The target was an RNA polymerase sigma factor from Caldisericota, or possibly one domain of it.

Target sequence: MSIDLKEIIKRFKNGDDAAFEELYKGTVRYIYSIVYAYLLSKEDAEDVVQNTYLKIYALRKRIDDEKSLIAYMKRIAINYAFKMMRKRQTLKIAEPVSNDPEVKETAEEVLKNLEPQERLIMTLFYMDNASIKEICLLTGEKEGTIKSKLSRARDKLREVIANERV

Starting nanobody, numbered sequentially along the chain: DVQLQASGGGSVQAGGSLRLSCVASQNISTFPQLGWYRQVPGSQRERVALIFLSVIEYAGSVEGRFTISRDNAKNSIYLQMNNLKPEDSAVYYCRASFVNSYWGQGTQVTVSS

The predicted pose of the binder on its target:
Amino acid sequence: MSIDLKEIIKRFKNGDDAAFEELYKGTVRYIYSIVYAYLLSKEDAEDVVQNTYLKIYALRKRIDDEKSLIAYMKRIAINYAFKMMRKRQTLKIAEPVSNDPEVKETAEEVLKNLEPQERLIMTLFYMDNASIKEICLLTGEKEGTIKSKLSRARDKLREVIANERV
Amino acid sequence: DVQLQASGGGSVQAGGSLRLSCVASQNISTFPQLGWYRQVPGSQRERVALIFLSVIEYAGSVEGRFTISRDNAKNSIYLQMNNLKPEDSAVYYCRASFVNSYWGQGTQVTVSS
């Protein structure tokens, strides 16, 4: 799918609500995929996505180009997702556990074997094609830590996939 | 809702090659899991090749002969099948999975001795 983000940004800054809807429709699945891989909760991911687009609308006059818009969207979404995760951890909400060896053939059950930060970093690197430097900026972690988490997460995934539950 | 369209099947003699294609109606970069599966009538569907984020895995029976790949710009997943054997005859299904699992309609591969 192709979006002329340059034209959308121009109309969007001038208060064109149709341009905002075009932006949403053209980008929401992308933003949702990153957030969902991190949170693994449909409800929480939907909340983060909603807040992200509300914030982008509020900041519309400060967005100057396509690259800056995509970067803003990612940063805002990830920051909201971090806030959501911190709230979850403060309340010590446990994730469900299944004892049925035939439970899932879905990507969610495989991703549950990774820590949330590992899921985010893997998703940014392999699905979003983000550079290590960009991932450092988005997560606040050092380059060595990002590389170490990528390596460890890859090993975890290989082991899980070898068990043929995917 | 995502639709996957599989193609590229056909009949070949043993030792031949085929390239399967699967075109998605949505951006495949949003799926951490992409794969090819096959099924012979009367048997369970089996995984042939998988891409999960960075990890690529093959069934032991096809390793070294089959190659899975993706082209995000074309929303496509491929399976290059070389040195085909009669036991590779099956209906091949592509898959893209994240929140939900989506399957192609299948494409028949028939390998004669």
């Amino acid at each position: 799918m192709s979006i002329d983000l340059k034209e959308i940004i121009k109309r969007f800054k001038n208060g064109d609500d149709a341009a905002f809807e075009e932006l949403y429709k053209g980008t929401v699945r992308y933003i949702y995929s990153i957030v969902y891989a991190y949170l693994l909760s449909k409800e929480d991911a939907e909340d983060v996505v909603q807040n992200t687009y509300l914030k982008i609308y509020a900041l519309r006059k400060r967005i100057d180009d396509e690259k800056s818009l995509i970067a803003y969207m990612k940063r805002i979404a990830i920051n909201y997702a971090f806030k959501m995760m911190r709230k979850r951890q403060t309340l010590k909400i446990a994730e469900p556990v299944s004892n049925d060896p035939e439970v899932k053939e879905t990507a969610e059950e495989v991703l549950k074997n990774l820590e949330p930060q590992e899921r985010l970093i893997m998703t940014l690197f392999y699905m979003d094609n983000a550079s290590i430097k960009e991932i450092c900026l988005l997560t606040g972690e050092k380059e060595g830590t990002i590389k170490s988490k990528l390596s460890r997460a890859r090993d975890k995934l290989r082991e899980v996939i070898a068990n043929e539950r995917v | 809702d995502v639709q996957l369209q599989a193609s590229g099947g056909g009949s070949v003699q043993a030792g031949g090659s085929l390239r399967l294609s699967c075109v998605a109606s949505q951006n495949i970069s949003t799926f951490p899991q992409l794969g090819w599966y096959r099924q012979v009538p009367g048997s369970q569907r089996e995984r042939v090749a998988l891409i999960f984020l960075s990890v690529i895995e093959y069934a032991g029976s096809v390793e070294g002969r089959f190659t899975i790949s993706r082209d995000n710009a074309k929303n496509s997943i491929y399976l290059q099948m070389n040195n085909l054997k009669p036991e590779d005859s099956a209906v091949y299904y592509c898959r893209a999975s994240f929140v939900n699992s989506y399957w192609g309609q299948g494409t028949q591969v028939t390998v004669s001795s």

All structures and outcomes described here were predicted by computation, and none was tested experimentally.

The first variant combined Leu53Phe and Glu57Asp in the nanobody's CDR2. Leu53 had rested against target Met122, Tyr126, Met127 and Leu157, and Glu57 against target Ile161. Predicted binding was stronger, and the variant became the working design. Phe53 kept the leucine's partners and also reached Leu111 and Thr123, while Asp57 added a salt bridge to target Arg165. The ring probably filled a largely hydrophobic pocket more completely, although either substitution could have supplied the gain.

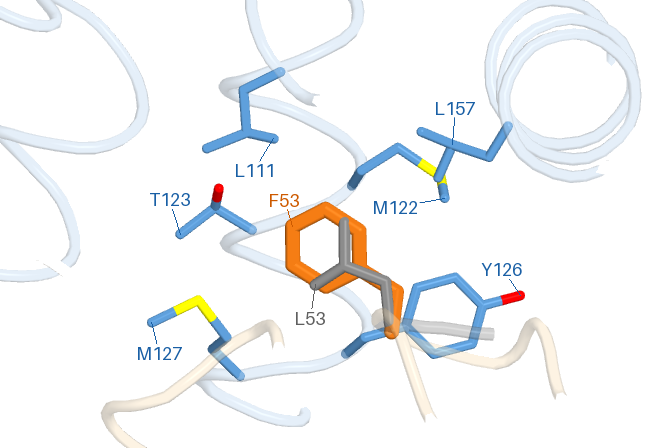
Leu53Phe is shown with target Leu111, Met122, Thr123, Tyr126, Met127 and Leu157, with the old side chain gray, the new one orange and target residues blue. Only one of the repeated predictions is pictured each time, with dashes for its possible hydrogen bonds; the text follows the consensus of the predictions, so the two can differ.

Phe53Leu reversed the substitution in that pocket and was paired with Ser97Ile in CDR3, where serine had only grazed target Ala107. The calculation strongly disfavored the pair, and it was dropped. Leu53 gave up Leu111 and Thr123, Ile97 met target Thr106, and binder Ser54 lost a hydrogen bond to target Tyr126. A less well filled pocket was a plausible cause, but the isoleucine may also have contributed.

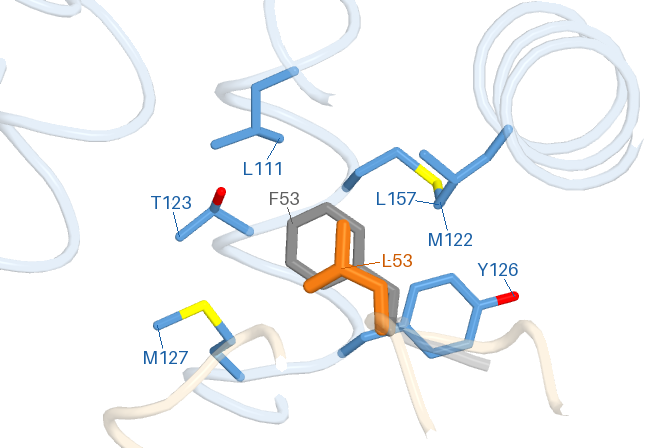
Phe53Leu is shown among target Leu111, Met122, Thr123, Tyr126, Met127 and Leu157.

Asp57Leu replaced the aspartate lying against target Ile161 and Arg165, and the accompanying Tyr102Phe altered a CDR3 residue at the fringe of target Arg29. The predicted effect was strongly negative, so neither was kept. Leu57 touched Ile161 and Ala162 but lost Arg165, while Phe102 remained peripheral. A nonpolar side chain may have been ill suited to a spot beside an arginine, though its effect was not isolated.

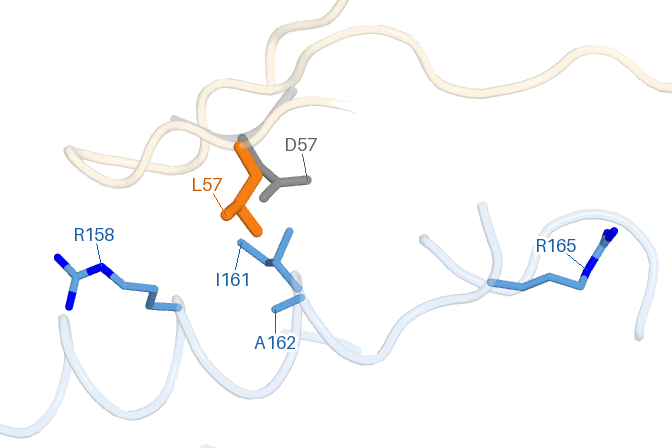
Asp57Leu is shown near target Arg158, Ile161, Ala162 and Arg165.

Phe98Leu changed a CDR3 residue that lay against target Ser33, Tyr36, Ala37 and Leu111. It was predicted to be harmless but offered no gain, and Phe98 stayed. Leucine retained all of these partners except Leu111, and binder Val99 lost a backbone hydrogen bond to target Glu108. This patch apparently needed hydrophobic bulk more than an aromatic ring.

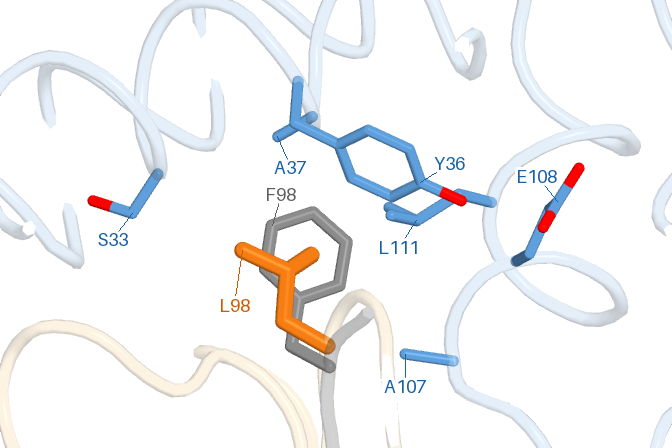
Phe98Leu is shown with target Ser33, Tyr36, Ala37, Ala107, Glu108 and Leu111.

Ser54Asp put a negative charge on the CDR2 residue that hydrogen-bonded to target Tyr126. The calculation favored it, and it joined the working design. Asp54 preserved the hydrogen bond and formed a salt bridge with target Arg154, while binder Arg47 gained one with target Glu164. The likely advantage was that a short carboxylate could serve the tyrosine and the arginine at once.

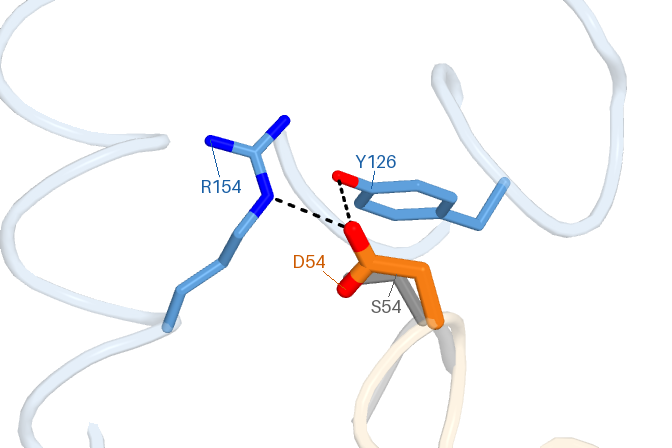
Ser54Asp is shown with target Tyr126 and Arg154.

Ser29Gly removed a CDR1 side chain that only brushed target Met127. Predicted binding was essentially unchanged, and the serine was retained. Glycine was equally marginal, and binder Phe31 lost contact with target Arg29. The serine side chain seemed to contribute little.

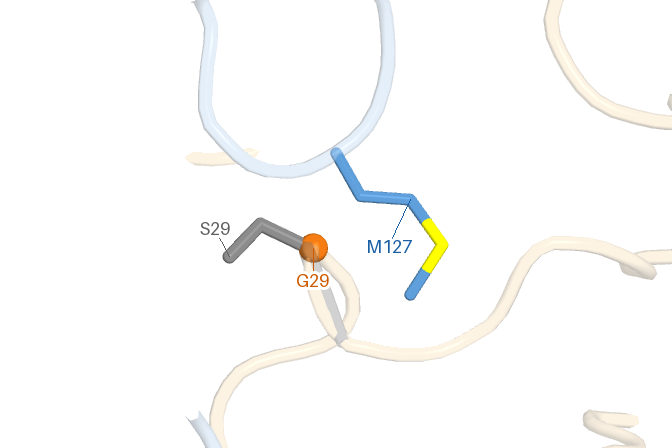
Ser29Gly is shown beside target Met127.

Phe53Ile and Asp54Tyr together replaced the ring in the hydrophobic pocket and the acid bound to target Tyr126 and Arg154. By the model, this variant was far less likely to bind, and it was discarded. No reliable binding arrangement emerged, so its contacts could not be read. On chemical grounds, branched isoleucine may have fitted the pocket poorly, and tyrosine could not have kept the salt bridge.

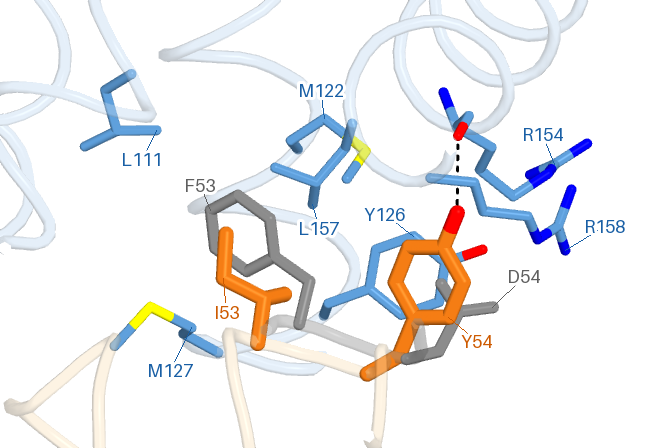
Phe53Ile and Asp54Tyr are shown with target Leu111, Met122, Tyr126, Met127, Arg154, Leu157 and Arg158.

In CDR1, Ser29Phe enlarged the residue at the edge of target Met127, while Phe31Val shrank one that leaned on target Arg29. Predicted binding was weaker, and the working design stood. Both new side chains merely skirted Met127, and the salt bridge from binder Arg47 to target Glu164 disappeared. The added ring found no real partner to offset the one removed, which may explain the result.

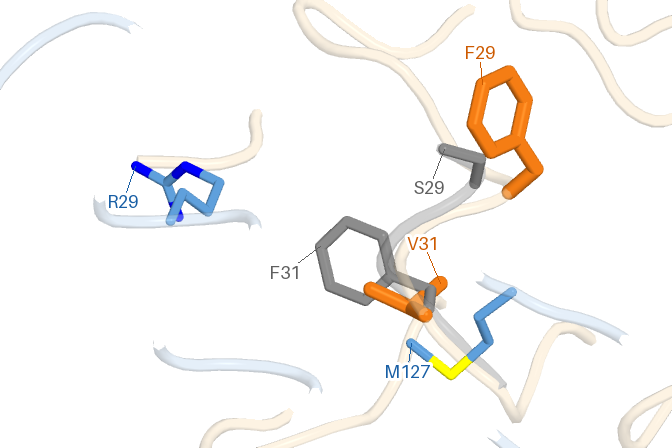
Ser29Phe and Phe31Val are shown near target Arg29 and Met127.

Gln33Arg lengthened a CDR1 residue that touched target Ala107 and hydrogen-bonded to the backbone of Glu105 and Ala107. The substitution was predicted to be helpful and was carried forward. Arg33 lay along the target's Glu105 to Ala107 stretch, hydrogen-bonded to the backbone of Glu105 and Thr106, and formed salt bridges with Glu105 and Glu164. Binder Arg95 and Ser97 also gained hydrogen bonds to the target backbone nearby. A long, positive side chain probably suited this acidic region well enough to outweigh contacts lost elsewhere.

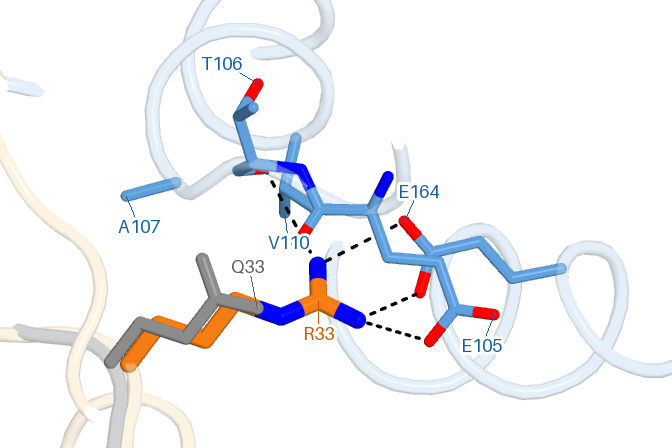
Gln33Arg is shown with target Glu105, Thr106, Ala107, Val110 and Glu164.

Val55Trp placed a large ring in CDR2 where valine had nestled against target Leu157, Arg158 and Ile161. The calculation disfavored it heavily, and valine was kept. Trp55 touched Arg158 and Ile161 but lost Leu157, and the salt bridge between binder Asp54 and target Arg154 broke. Tryptophan was probably too bulky to let the loop sit close to the helix.

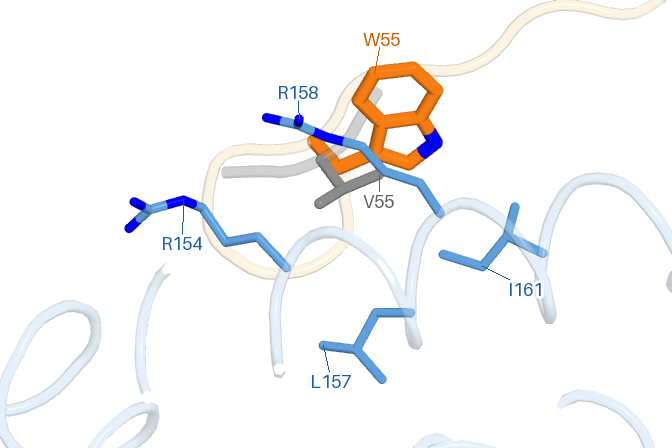
Val55Trp is shown against target Arg154, Leu157, Arg158 and Ile161.

Val99Tyr altered a CDR3 residue that contacted target Tyr36 and Lys42 and made a backbone hydrogen bond to Glu108. The predicted effect was negative, and the variant was set aside. Tyr99 lay against Tyr32 and Tyr36 and hydrogen-bonded to Arg29, but its backbone now bonded to Lys42 instead of Glu108. The larger residue may have forced a less favorable placement of the loop, though the contacts gave no clear explanation.

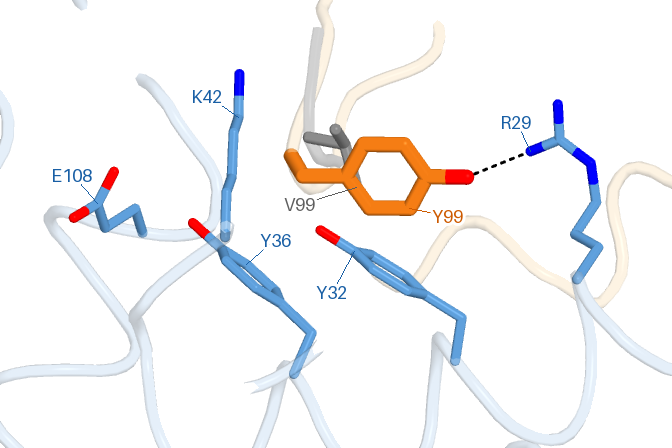
Val99Tyr is shown with target Arg29, Tyr32, Tyr36, Lys42 and Glu108.

Thr30Ser trimmed a CDR1 residue barely within reach of target Ser33 and Met127. It came with Phe52Gln in CDR2, where the ring had sat among target Ala107, Val110, Leu111, Leu157 and Ile161. Predicted binding was much weaker, and both were rejected. Ser30 stayed peripheral, Gln52 kept only Ala107 and Val110, and binder Arg33 and Arg47 lost their salt bridges to target Glu105. A polar amide in so hydrophobic a site was the likelier cause, although it was not tested alone.

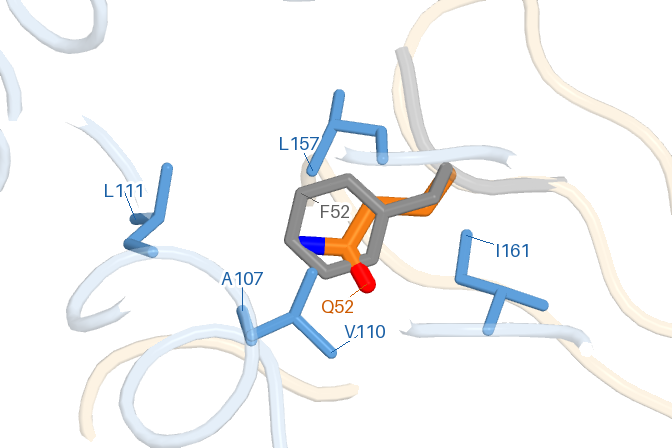
Phe52Gln is shown among target Ala107, Val110, Leu111, Leu157 and Ile161.

Tyr58Asn replaced a CDR2 residue that made only glancing contact with target Arg165. The calculation was indifferent to it, and tyrosine remained. Asn58 was just as loosely engaged, suggesting that this position lay outside the functional interface.

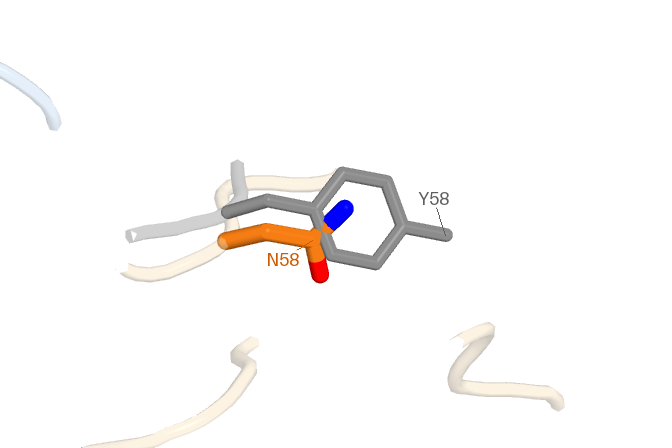
Tyr58Asn is shown with no target residue close enough to be drawn.

Asp57Ser shortened the residue that touched target Ile161 and paired with Arg165. The substitution was predicted to be harmful and was not adopted. Ser57 lost the salt bridge and scarcely reached Ile161, and binder Arg47 lost its hydrogen bond to the Ile161 backbone. Serine was probably too small to support this edge of the interface.

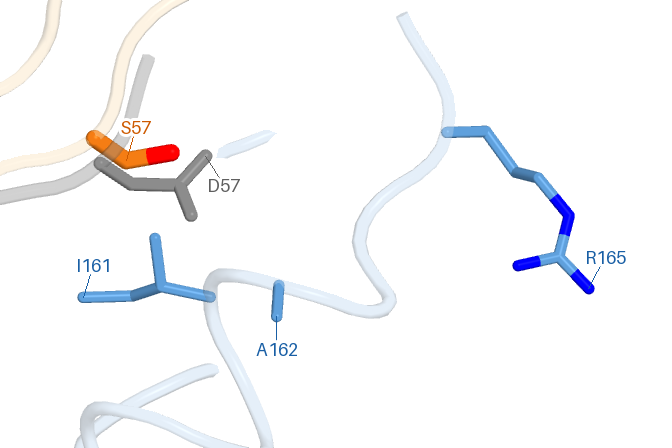
Asp57Ser is shown near target Ile161, Ala162 and Arg165.

Asp57Asn removed the charge facing target Arg165 while preserving the side chain's shape, and Thr30Ile enlarged the residue bordering target Ser33 and Met127. Predicted binding stayed about level, leaving the working design as it was. Asn57 kept Ile161 without the salt bridge, Ile30 met target Arg29, and binder Arg47 no longer sat close to the like charge of Arg165. Either the salt bridge was dispensable or its loss was offset.

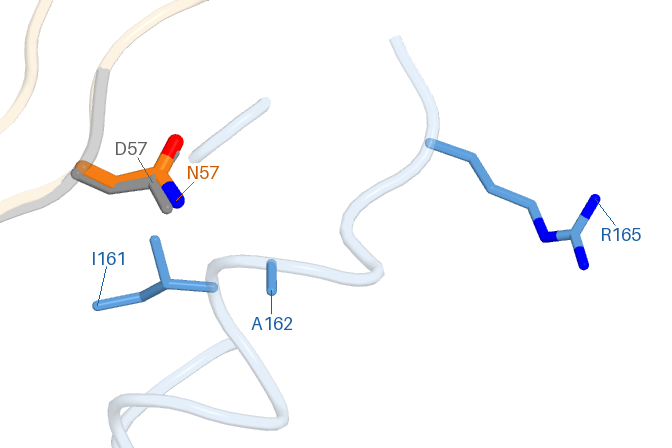
Asp57Asn is shown near target Ile161, Ala162 and Arg165.

Thr30Ile was then made alone, at the same marginal contact with target Ser33 and Met127. Its predicted effect was neutral, and it was not kept. Ile30 only skimmed target Arg29 and Met127. Isoleucine was therefore unlikely to have masked a penalty from Asn57, suggesting that size and polarity mattered more than charge at position 57.

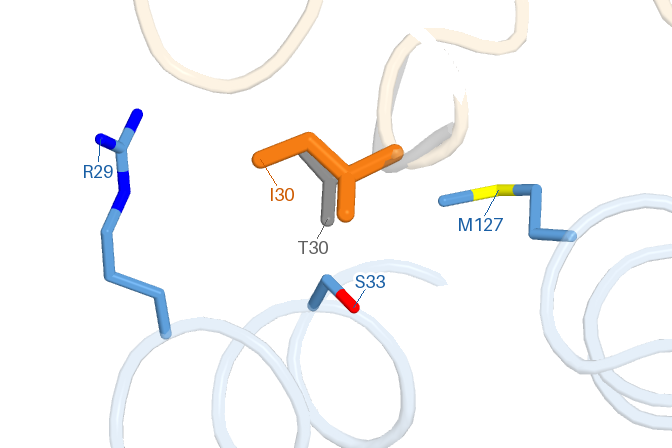
Thr30Ile is shown with target Arg29, Ser33 and Met127.

The best design carried Gln33Arg, Leu53Phe, Ser54Asp and Glu57Asp. Its predicted binding was much stronger than that of the starting nanobody, and its interface was modelled with confidence.

Final sequence: DVQLQASGGGSVQAGGSLRLSCVASQNISTFPRLGWYRQVPGSQRERVALIFFDVIDYAGSVEGRFTISRDNAKNSIYLQMNNLKPEDSAVYYCRASFVNSYWGQGTQVTVSS

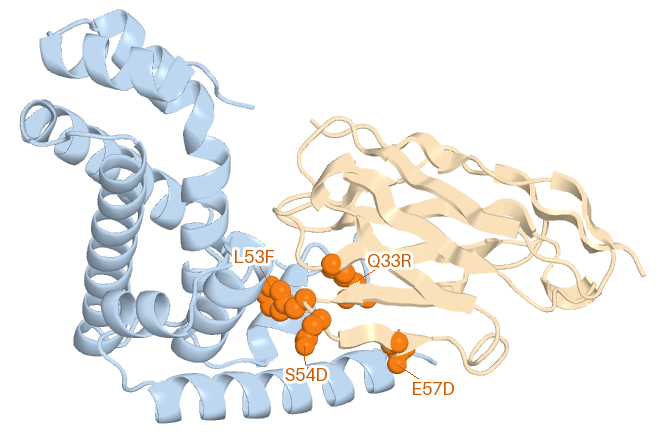
The final complex is shown with the target pale blue, the binder pale orange and the side chains that differ from the start as orange spheres.

Overall, the predictions favored a hydrophobic CDR2 core bordered by complementary charges. In the core, they supported phenylalanine at binder positions 52 and 53, against target Leu111, Leu157 and their neighbors, although both were varied only alongside other substitutions. Compact Val55 suited the helix bearing Leu157 and Ile161. Around the core, the model preferred Asp54 facing target Tyr126 and Arg154, Arg33 between target Glu105 and Glu164, and a medium-sized polar residue, aspartate or asparagine, at position 57. In CDR3, phenylalanine or leucine served at 98 and valine at 99, both against target Tyr36. Binder positions 29, 30 and 58 appeared to matter little. The calculations argued against large aromatics at 55 and 99 and serine at 57 and, less directly, against leucine at 57 and smaller or polar replacements for the core rings.